Scientist: The target is a SET domain-containing protein from the Microgenomates group.

Target sequence: MFFIPRDSFEILKTKKKGRGVFALQPIKSGTVIGEYSGKRLPYHKIDPQDYEYLMYLTDKVGIVADKTQIGVHLLNHSCDPNCTMDIKKISIKFVAIRDIQLHEELTISYRYPPQGTCTKCEHKCFCGSPKCLGTMHTPKDVYDL

Starting minibinder: QKKIAPFPMDSNGNFINIPKDPKILKKILKSFKMSDEDLEEYGKKLFRHLGLTDEDFEEALKQ

In silico complex, binder last:
């Protein structure tokens, strides 16, 4: 679900990332973009292979977003994102962490766990940022707790 | 391409609500193509962060 006006953003097909969300007007840092909405399921009922949009919410429950609905689940990964997840006990809100310009894509970090050394990465990143890591996976030294 | 986030974080960047069940944790991490070696290394680190032991991790994986 988006909390910003429907005429303030558009959804476009991208060449390499599927659909993306783009600003149709400037968005100020601190703006609450929306909330991750969908069916809430206990983890034992979730097979990740069956879902396109999934968010792990609590130690027991995940949220599966409906791919036919418009919502913050459509935001792509960037290595230099302009939004972040703000998680409460029962909700995940997406929040702008800097000013977003007209026509700029709204992005988060997916923070995929580290992948070992490999010659072929199945999760290549096409965010286009100068800071792009080439992969959606987090480096081992950054992912450490 | 699937848009799945592995773990939520708070506003300070700390991981929250990480599942303590190693079978569920293994399933999540394997869905992101983490190797068995990396899963063991980072799975133990995650358990230690949650106040659990390496033995807790290893025992739970045998189930």
């Amino acid at each position: 679900m988006f909390f910003i006006p429907r005429d303030s953003f558009e959804i476009l097909k991208t060449k390499k990332k599927g659909r993306g969300v783009f600003a149709l007007q400037p968005i100020k840092s601190g703006t609450v973009i929306g909330e991750y909405s969908g069916k809430r399921l206990p983890y034992h009922k979730i097979d990740p292979q069956d879902y396109e949009y999934l968010m792990y919410l609590t130690d027991k429950v995940g949220i599966v977003a409906d791919k036919t609905q418009i919502g913050v689940h459509l935001l792509n990964h960037s290595c230099d994102p302009n939004c972040t997840m703000d998680i409460k006990k029962i909700s995940i809100k997406f929040v702008a962490i800097r000013d977003i310009q007209l026509h700029e894509e709204l992005t988060i970090s997916y923070r995929y766990p580290p992948q070992g050394t490999c010659t072929k990465c199945e999760h290549k990143c096409f965010c286009g940022s100068p800071k792009c890591l080439g992969t959606m996976h987090t480096p081992k030294d950054v992912y450490d707790l | 391409q699937k848009k799945i986030a592995p773990f939520p974080m708070d506003s300070n960047g700390n991981f929250i609500n990480i599942p303590k069940d190693p079978k569920i944790l293994k399933k999540i991490l394997k869905s992101f193509k983490m190797s068995d070696e990396d899963l063991e290394e980072y799975g133990k680190k995650l358990f230690r962060h949650l106040g659990l032991t390496d033995e807790d991790f290893e025992e739970a994986l045998k189930q």

Colleague: All structures and changes in binding here come from computation, not measurement.

Scientist: What does the first step, I4K+A5S+N17M+L29M in the binder, do?

Colleague: Predicted affinity decreases against the starting design, our reference. There, binder I4 rests on target L54 and Y56, A5 pairs backbones with target L54, and N17 hydrogen-bonds to the target's L57 backbone. The variant cannot be placed reliably, and no single replacement can be blamed.

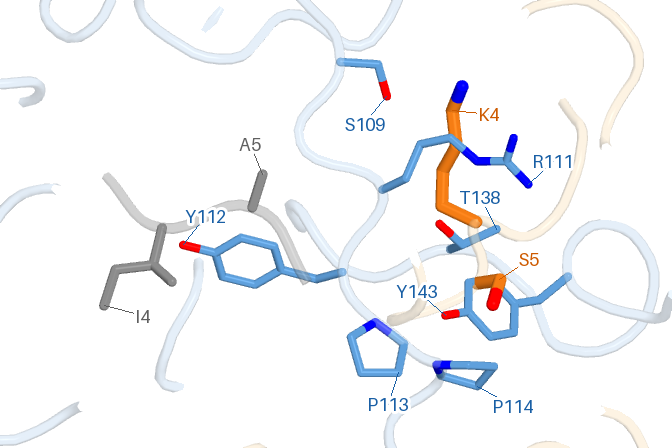
I4K and A5S overlaid on the reference pose near target R111 and Y112, with old side chains gray, new ones orange and target residues blue. Here and below, any dashes link polar atoms that lie close in one sampled model; only those that persist from model to model count as bonds in the text.

Scientist: What about I4F+N17A+P19K+I28P?

Colleague: It ranks worse. Binder P19 and I28 originally lie against target Y43 and Y56, respectively. Proline at 28 might distort the binder's first helix, but the variant's pose is too uncertain to say.

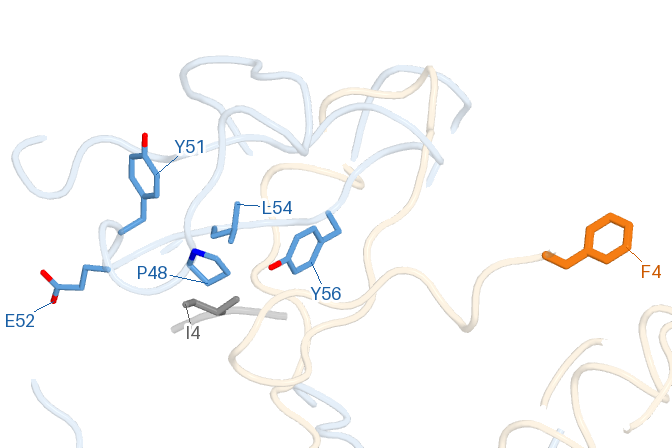
I4F overlaid on the reference pose, near target Y51, L54 and Y56.

Scientist: And P8L alone?

Colleague: Predicted binding is essentially unchanged, so the reference stays. The binder's loop proline touches target Y56 and I87. Leucine might offer similar nonpolar contact, though no dependable pose confirms that.

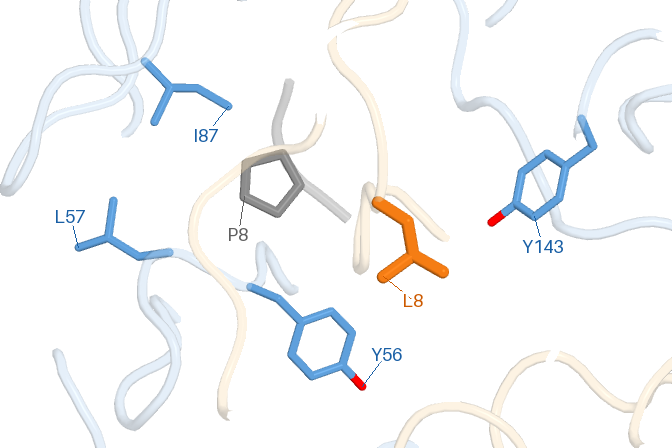
P8L overlaid on the reference pose, near target Y56 and I87.

Scientist: How does A5S+S11P+N17F+K33G fare?

Colleague: It is expected to reduce affinity. Glycine cannot keep binder K33's salt bridge to target E122, and phenylalanine lacks the hydrogen-bonding amide of binder N17. Either could matter, but the new arrangement is unresolved.

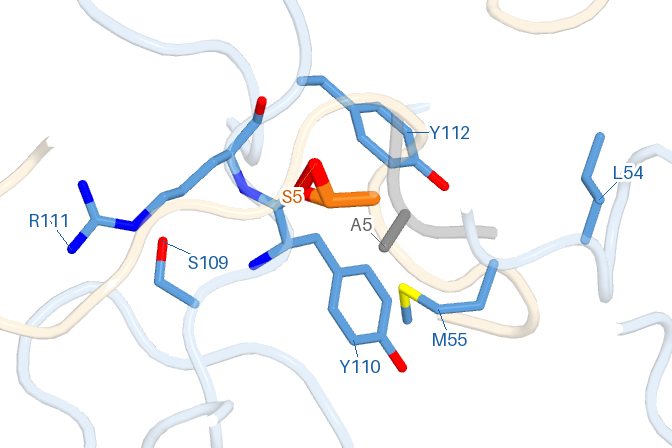
A5S beside target L54, M55 and Y110.

Scientist: What happens with S11E?

Colleague: It ranks about the same and is not kept. Neither side chain makes lasting contact with the target from this loop position.

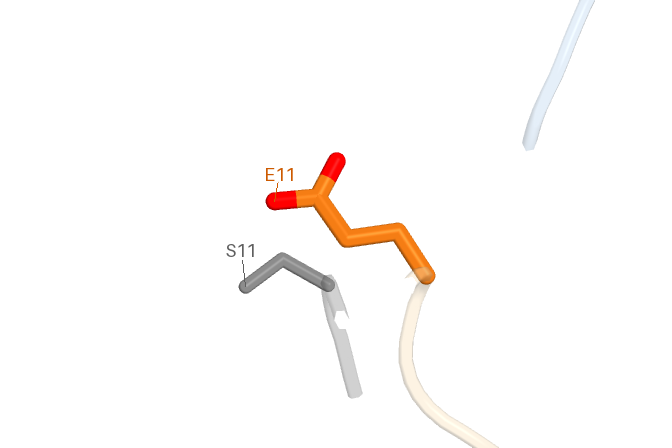
S11E, with the old binder overlaid on the new pose and no target residue close enough to draw.

Scientist: Next is A5K+P8S+F15L+S31Q.

Colleague: Predicted affinity increases greatly, and this becomes the reference. Binder A5 touches target M55 and pairs backbones with L54. K5 pairs with target E52 instead, lies against Y53, M55 and H73, and hydrogen-bonds to Y110 and the H73 backbone. That pocket seems suited to a long nonpolar stem ending in a hydrogen-bond donor.

Binder S8 keeps the contact with target I87 and adds a hydrogen bond to the Y56 backbone. Binder Q31 reaches target Y51 and the E52 backbone, whereas serine touches P48. Binder L15 retains target L145 but loses Y143. The replacements arrive together, so this step cannot apportion credit.

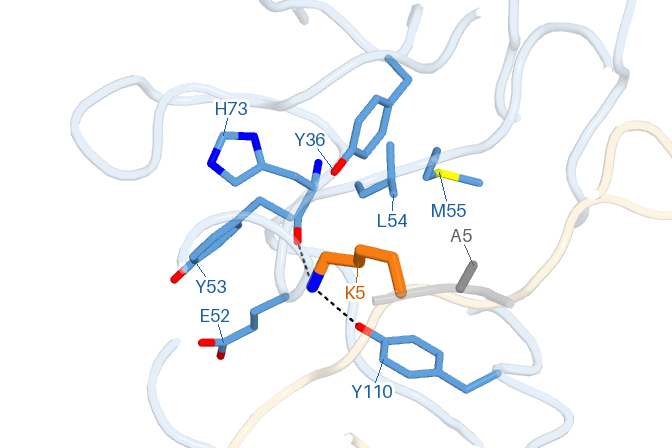
A5K among target E52, Y53, M55, H73 and Y110.

Scientist: From there, what does I28E do?

Colleague: Predicted affinity is much lower. Binder I28, in the first helix, sits against target Y51 and Y56. Glutamate still touches Y56 and even hydrogen-bonds to it, but loses Y51. Placing a charge against these aromatic rings probably costs more than the bond returns.

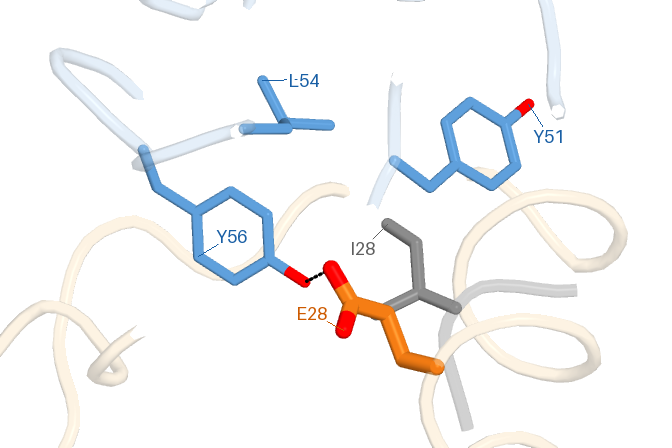
I28E beside target Y51, L54 and Y56.

Scientist: And K5S+G13L+P19A+K27R?

Colleague: That ranks far worse. In the reference, the binder's G13 backbone bonds to target R111, P19 touches target Y43 and Y56, and K27 touches target Y51. Serine is presumably too short to fill the pocket around binder K5, but with several replacements and no trustworthy pose, the cause stays open.

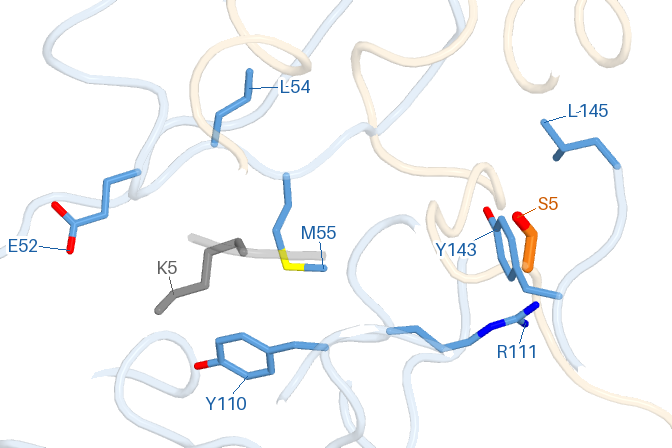
K5S overlaid on the reference pose, near target E52, M55 and Y110.

Scientist: What about K5M by itself?

Colleague: Predicted binding is sharply reduced. Methionine is long and flexible like lysine, but lacks the charged amino group that can donate hydrogen bonds to target H73 and Y110. That explanation is an inference, since the variant's placement is uncertain.

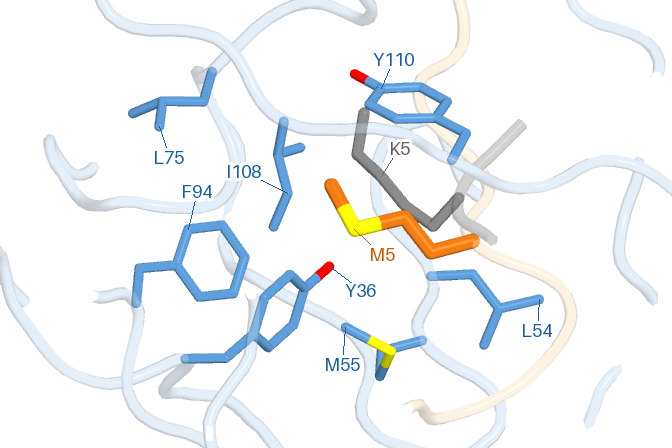
K5M near target Y36, M55 and Y110.

Scientist: How does D10Q turn out?

Colleague: Predicted affinity decreases steeply. Binder D10 has no persistent target contact, and glutamine only grazes target I87 and R111. Other contacts shift, with binder S8 leaving target I87 and binder N17 no longer resting on target Y56, but these do not clearly explain so large a drop.

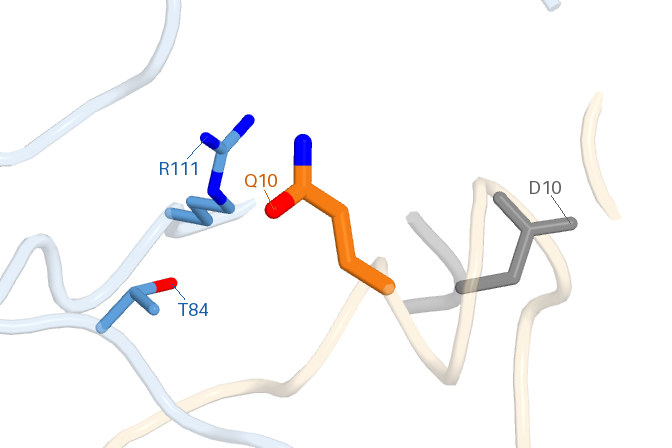
D10Q near target T84 and R111.

Scientist: What does I4P bring?

Colleague: Predicted binding is improved, making this the reference. Like isoleucine, proline lies against target Y112 and hydrogen-bonds to it through the backbone. Binder K5 gains packing against target Y110, and binder K33 against target H123, while binder K3 loses a bond to target R19. Proline may help by stiffening the loop in its bound shape.

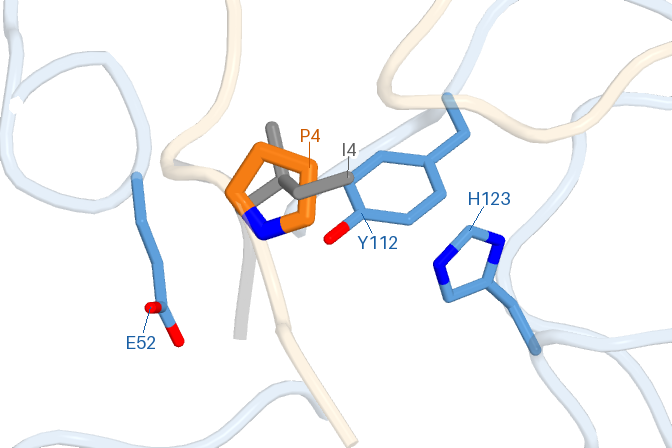
I4P near target E52, Y112 and H123.

Scientist: And N17M?

Colleague: It is expected to reduce affinity substantially. Binder N17 nestles against target Y56, L57 and T58, hydrogen-bonding to the backbones of Y56 and L57. Methionine's side chain cannot do the same, which is a likely cause, although no reliable pose emerges.

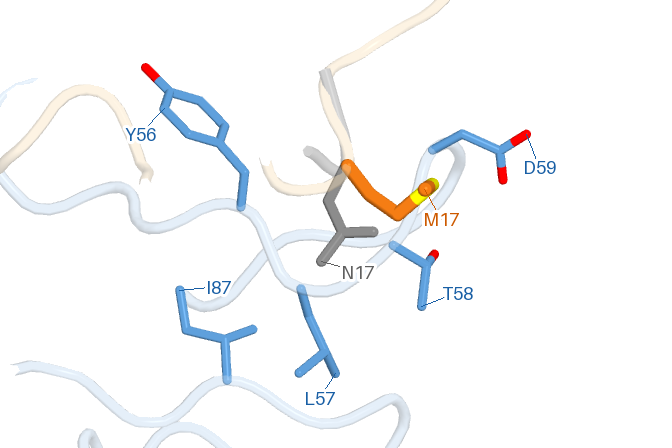
N17M beside target Y56, L57 and T58.

Scientist: What does K5M do now that the binder carries P4?

Colleague: Predicted affinity is lower. Methionine keeps the backbone pairing with target E52 and still contacts Y36, Y53, M55 and Y110. It loses target H73 altogether, along with the hydrogen bond to Y110. This suggests that filling the pocket is not enough without lysine's polar tip.

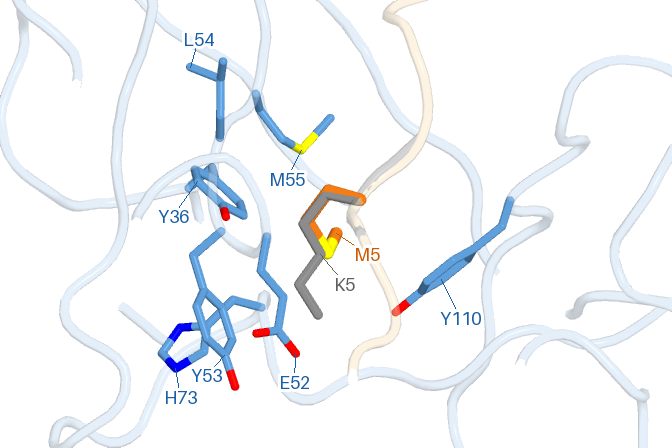
K5M among target Y36, Y53, H73 and Y110.

Scientist: And K5I?

Colleague: That ranks much worse. Of lysine's target partners, isoleucine touches only M55 and Y110, and the hydrogen bonds disappear, including the backbone pairing with E52. A short, branched side chain apparently cannot reach far enough inside.

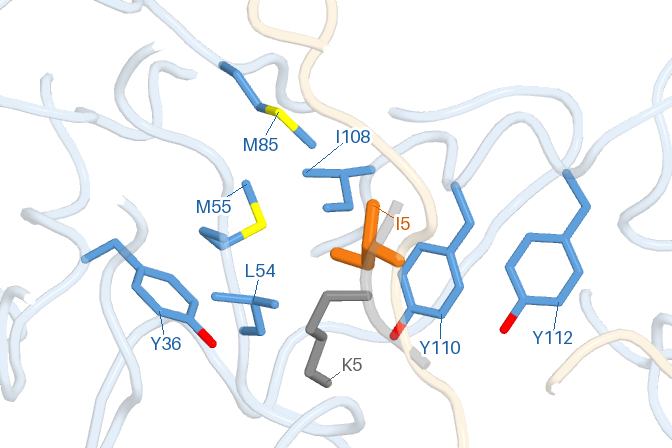
K5I near target Y36, M55 and Y110.

Scientist: The next step is K26L.

Colleague: Predicted affinity is higher, and L26 joins the reference. Neither residue steadily touches the target, so contacts do not explain the gain. Leucine might stabilize the first helix or ease repulsion among the binder's nearby lysines.

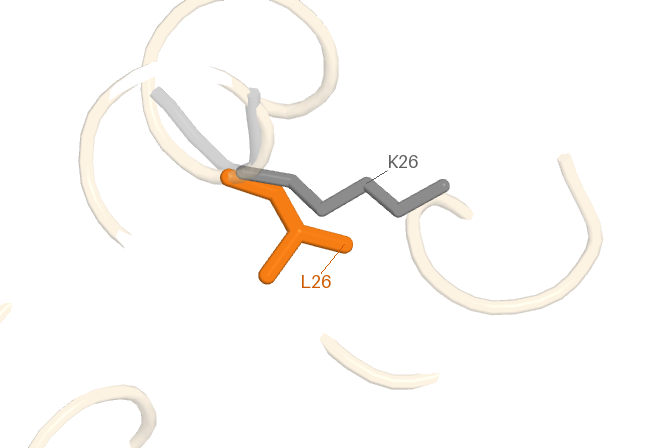
K26L, with no target residue close enough to draw.

Scientist: What about K5S on its own?

Colleague: Predicted affinity decreases markedly. Serine hydrogen-bonds to the target backbone at Y51 and L54, but gives up the aromatic pocket and the E52 pairing. A small polar group seems no substitute for lysine's reach and charge.

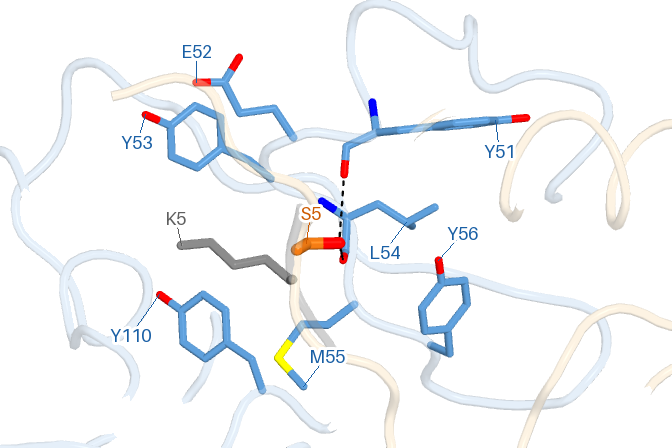
K5S near target Y51, L54 and Y110.

Scientist: How does P4I+G13L+P19Y+Q31N compare?

Colleague: It ranks far below the reference. It undoes the favorable binder P4, enlarges G13 near target R111 and P19 against target Y43 and Y56, and shortens Q31, which reaches the target's E52 backbone. Any of these might contribute, and the binding geometry is unclear.

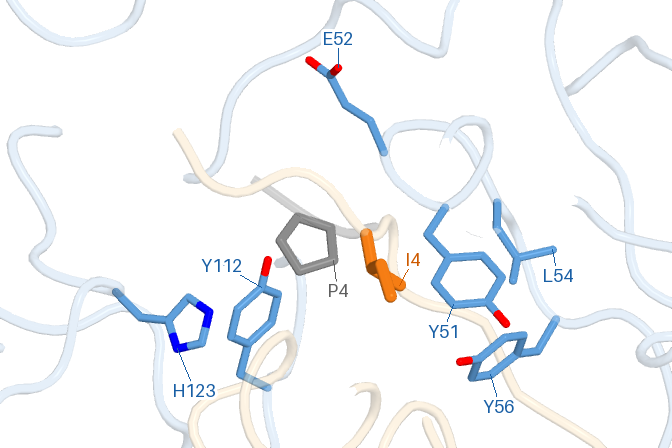
P4I near target E52, Y112 and H123.

Scientist: And P19W?

Colleague: Predicted binding is greatly reduced. The binder's compact proline fits against target Y43 and Y56. Tryptophan may crowd them, or losing proline may loosen the loop, but there is no convincing pose to distinguish these ideas.

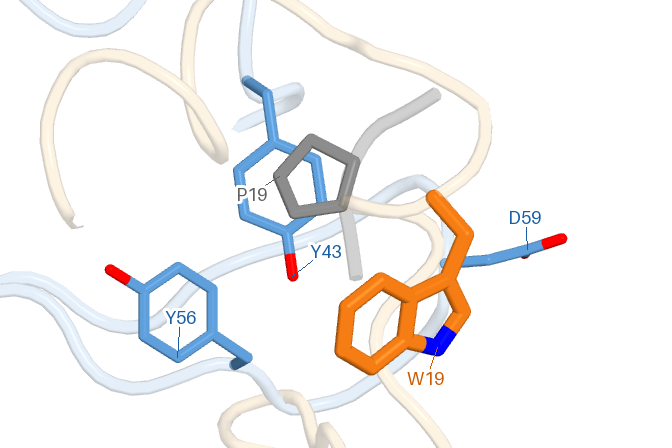
P19W overlaid on the reference pose, near target Y43, Y56 and D59.

Scientist: What does E41D do?

Colleague: Predicted affinity is about the same, so the reference keeps E41. That glutamate, in the binder's second helix, forms a salt bridge with target K140, which the shorter aspartate only brushes. The bridge appears dispensable, perhaps because binder D38 also pairs with K140.

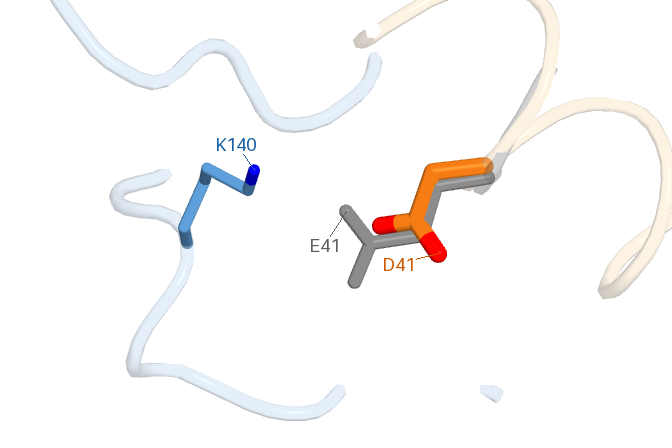
E41D beside target K140.

Scientist: Which design is best overall?

Colleague: The one carrying I4P+A5K+P8S+F15L+K26L+S31Q. Its predicted affinity is far higher than the starting design's, and its interface is modelled with confidence.

Final sequence: QKKPKPFSMDSNGNLINIPKDPKILLKILKQFKMSDEDLEEYGKKLFRHLGLTDEDFEEALKQ

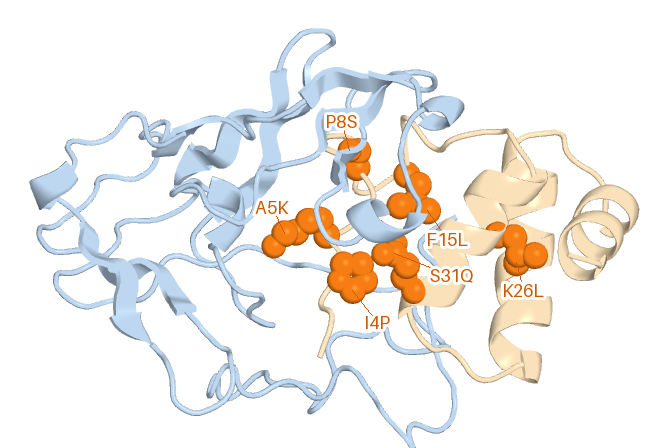
The whole final complex, with the target pale blue, the binder pale orange and side chains that differ from the start as orange spheres.

Scientist: So what does this target want from a binder?

Colleague: Most clearly, the predictions favor lysine at binder position 5, with its stem among target Y36, Y53, M55 and Y110 and hydrogen bonds to H73 and Y110. They also favor proline at 4 against target Y112, asparagine at 17 bonding to the target backbone, compact proline at 19 against target Y43 and Y56, and nonpolar isoleucine at 28 against target Y51 and Y56.

Binder S8 and Q31 add hydrogen bonds to the target backbone, though their separate value is untested. Binder D10 and L26 are preferred over the alternatives tried, for reasons the contacts leave unclear, while positions 11 and 41 tolerate the replacements made there. The predictions argue against shortening lysine 5 or removing its charge, replacing the amide at 17 with a nonpolar group, adding a bulky ring at 19, or putting an acid at 28.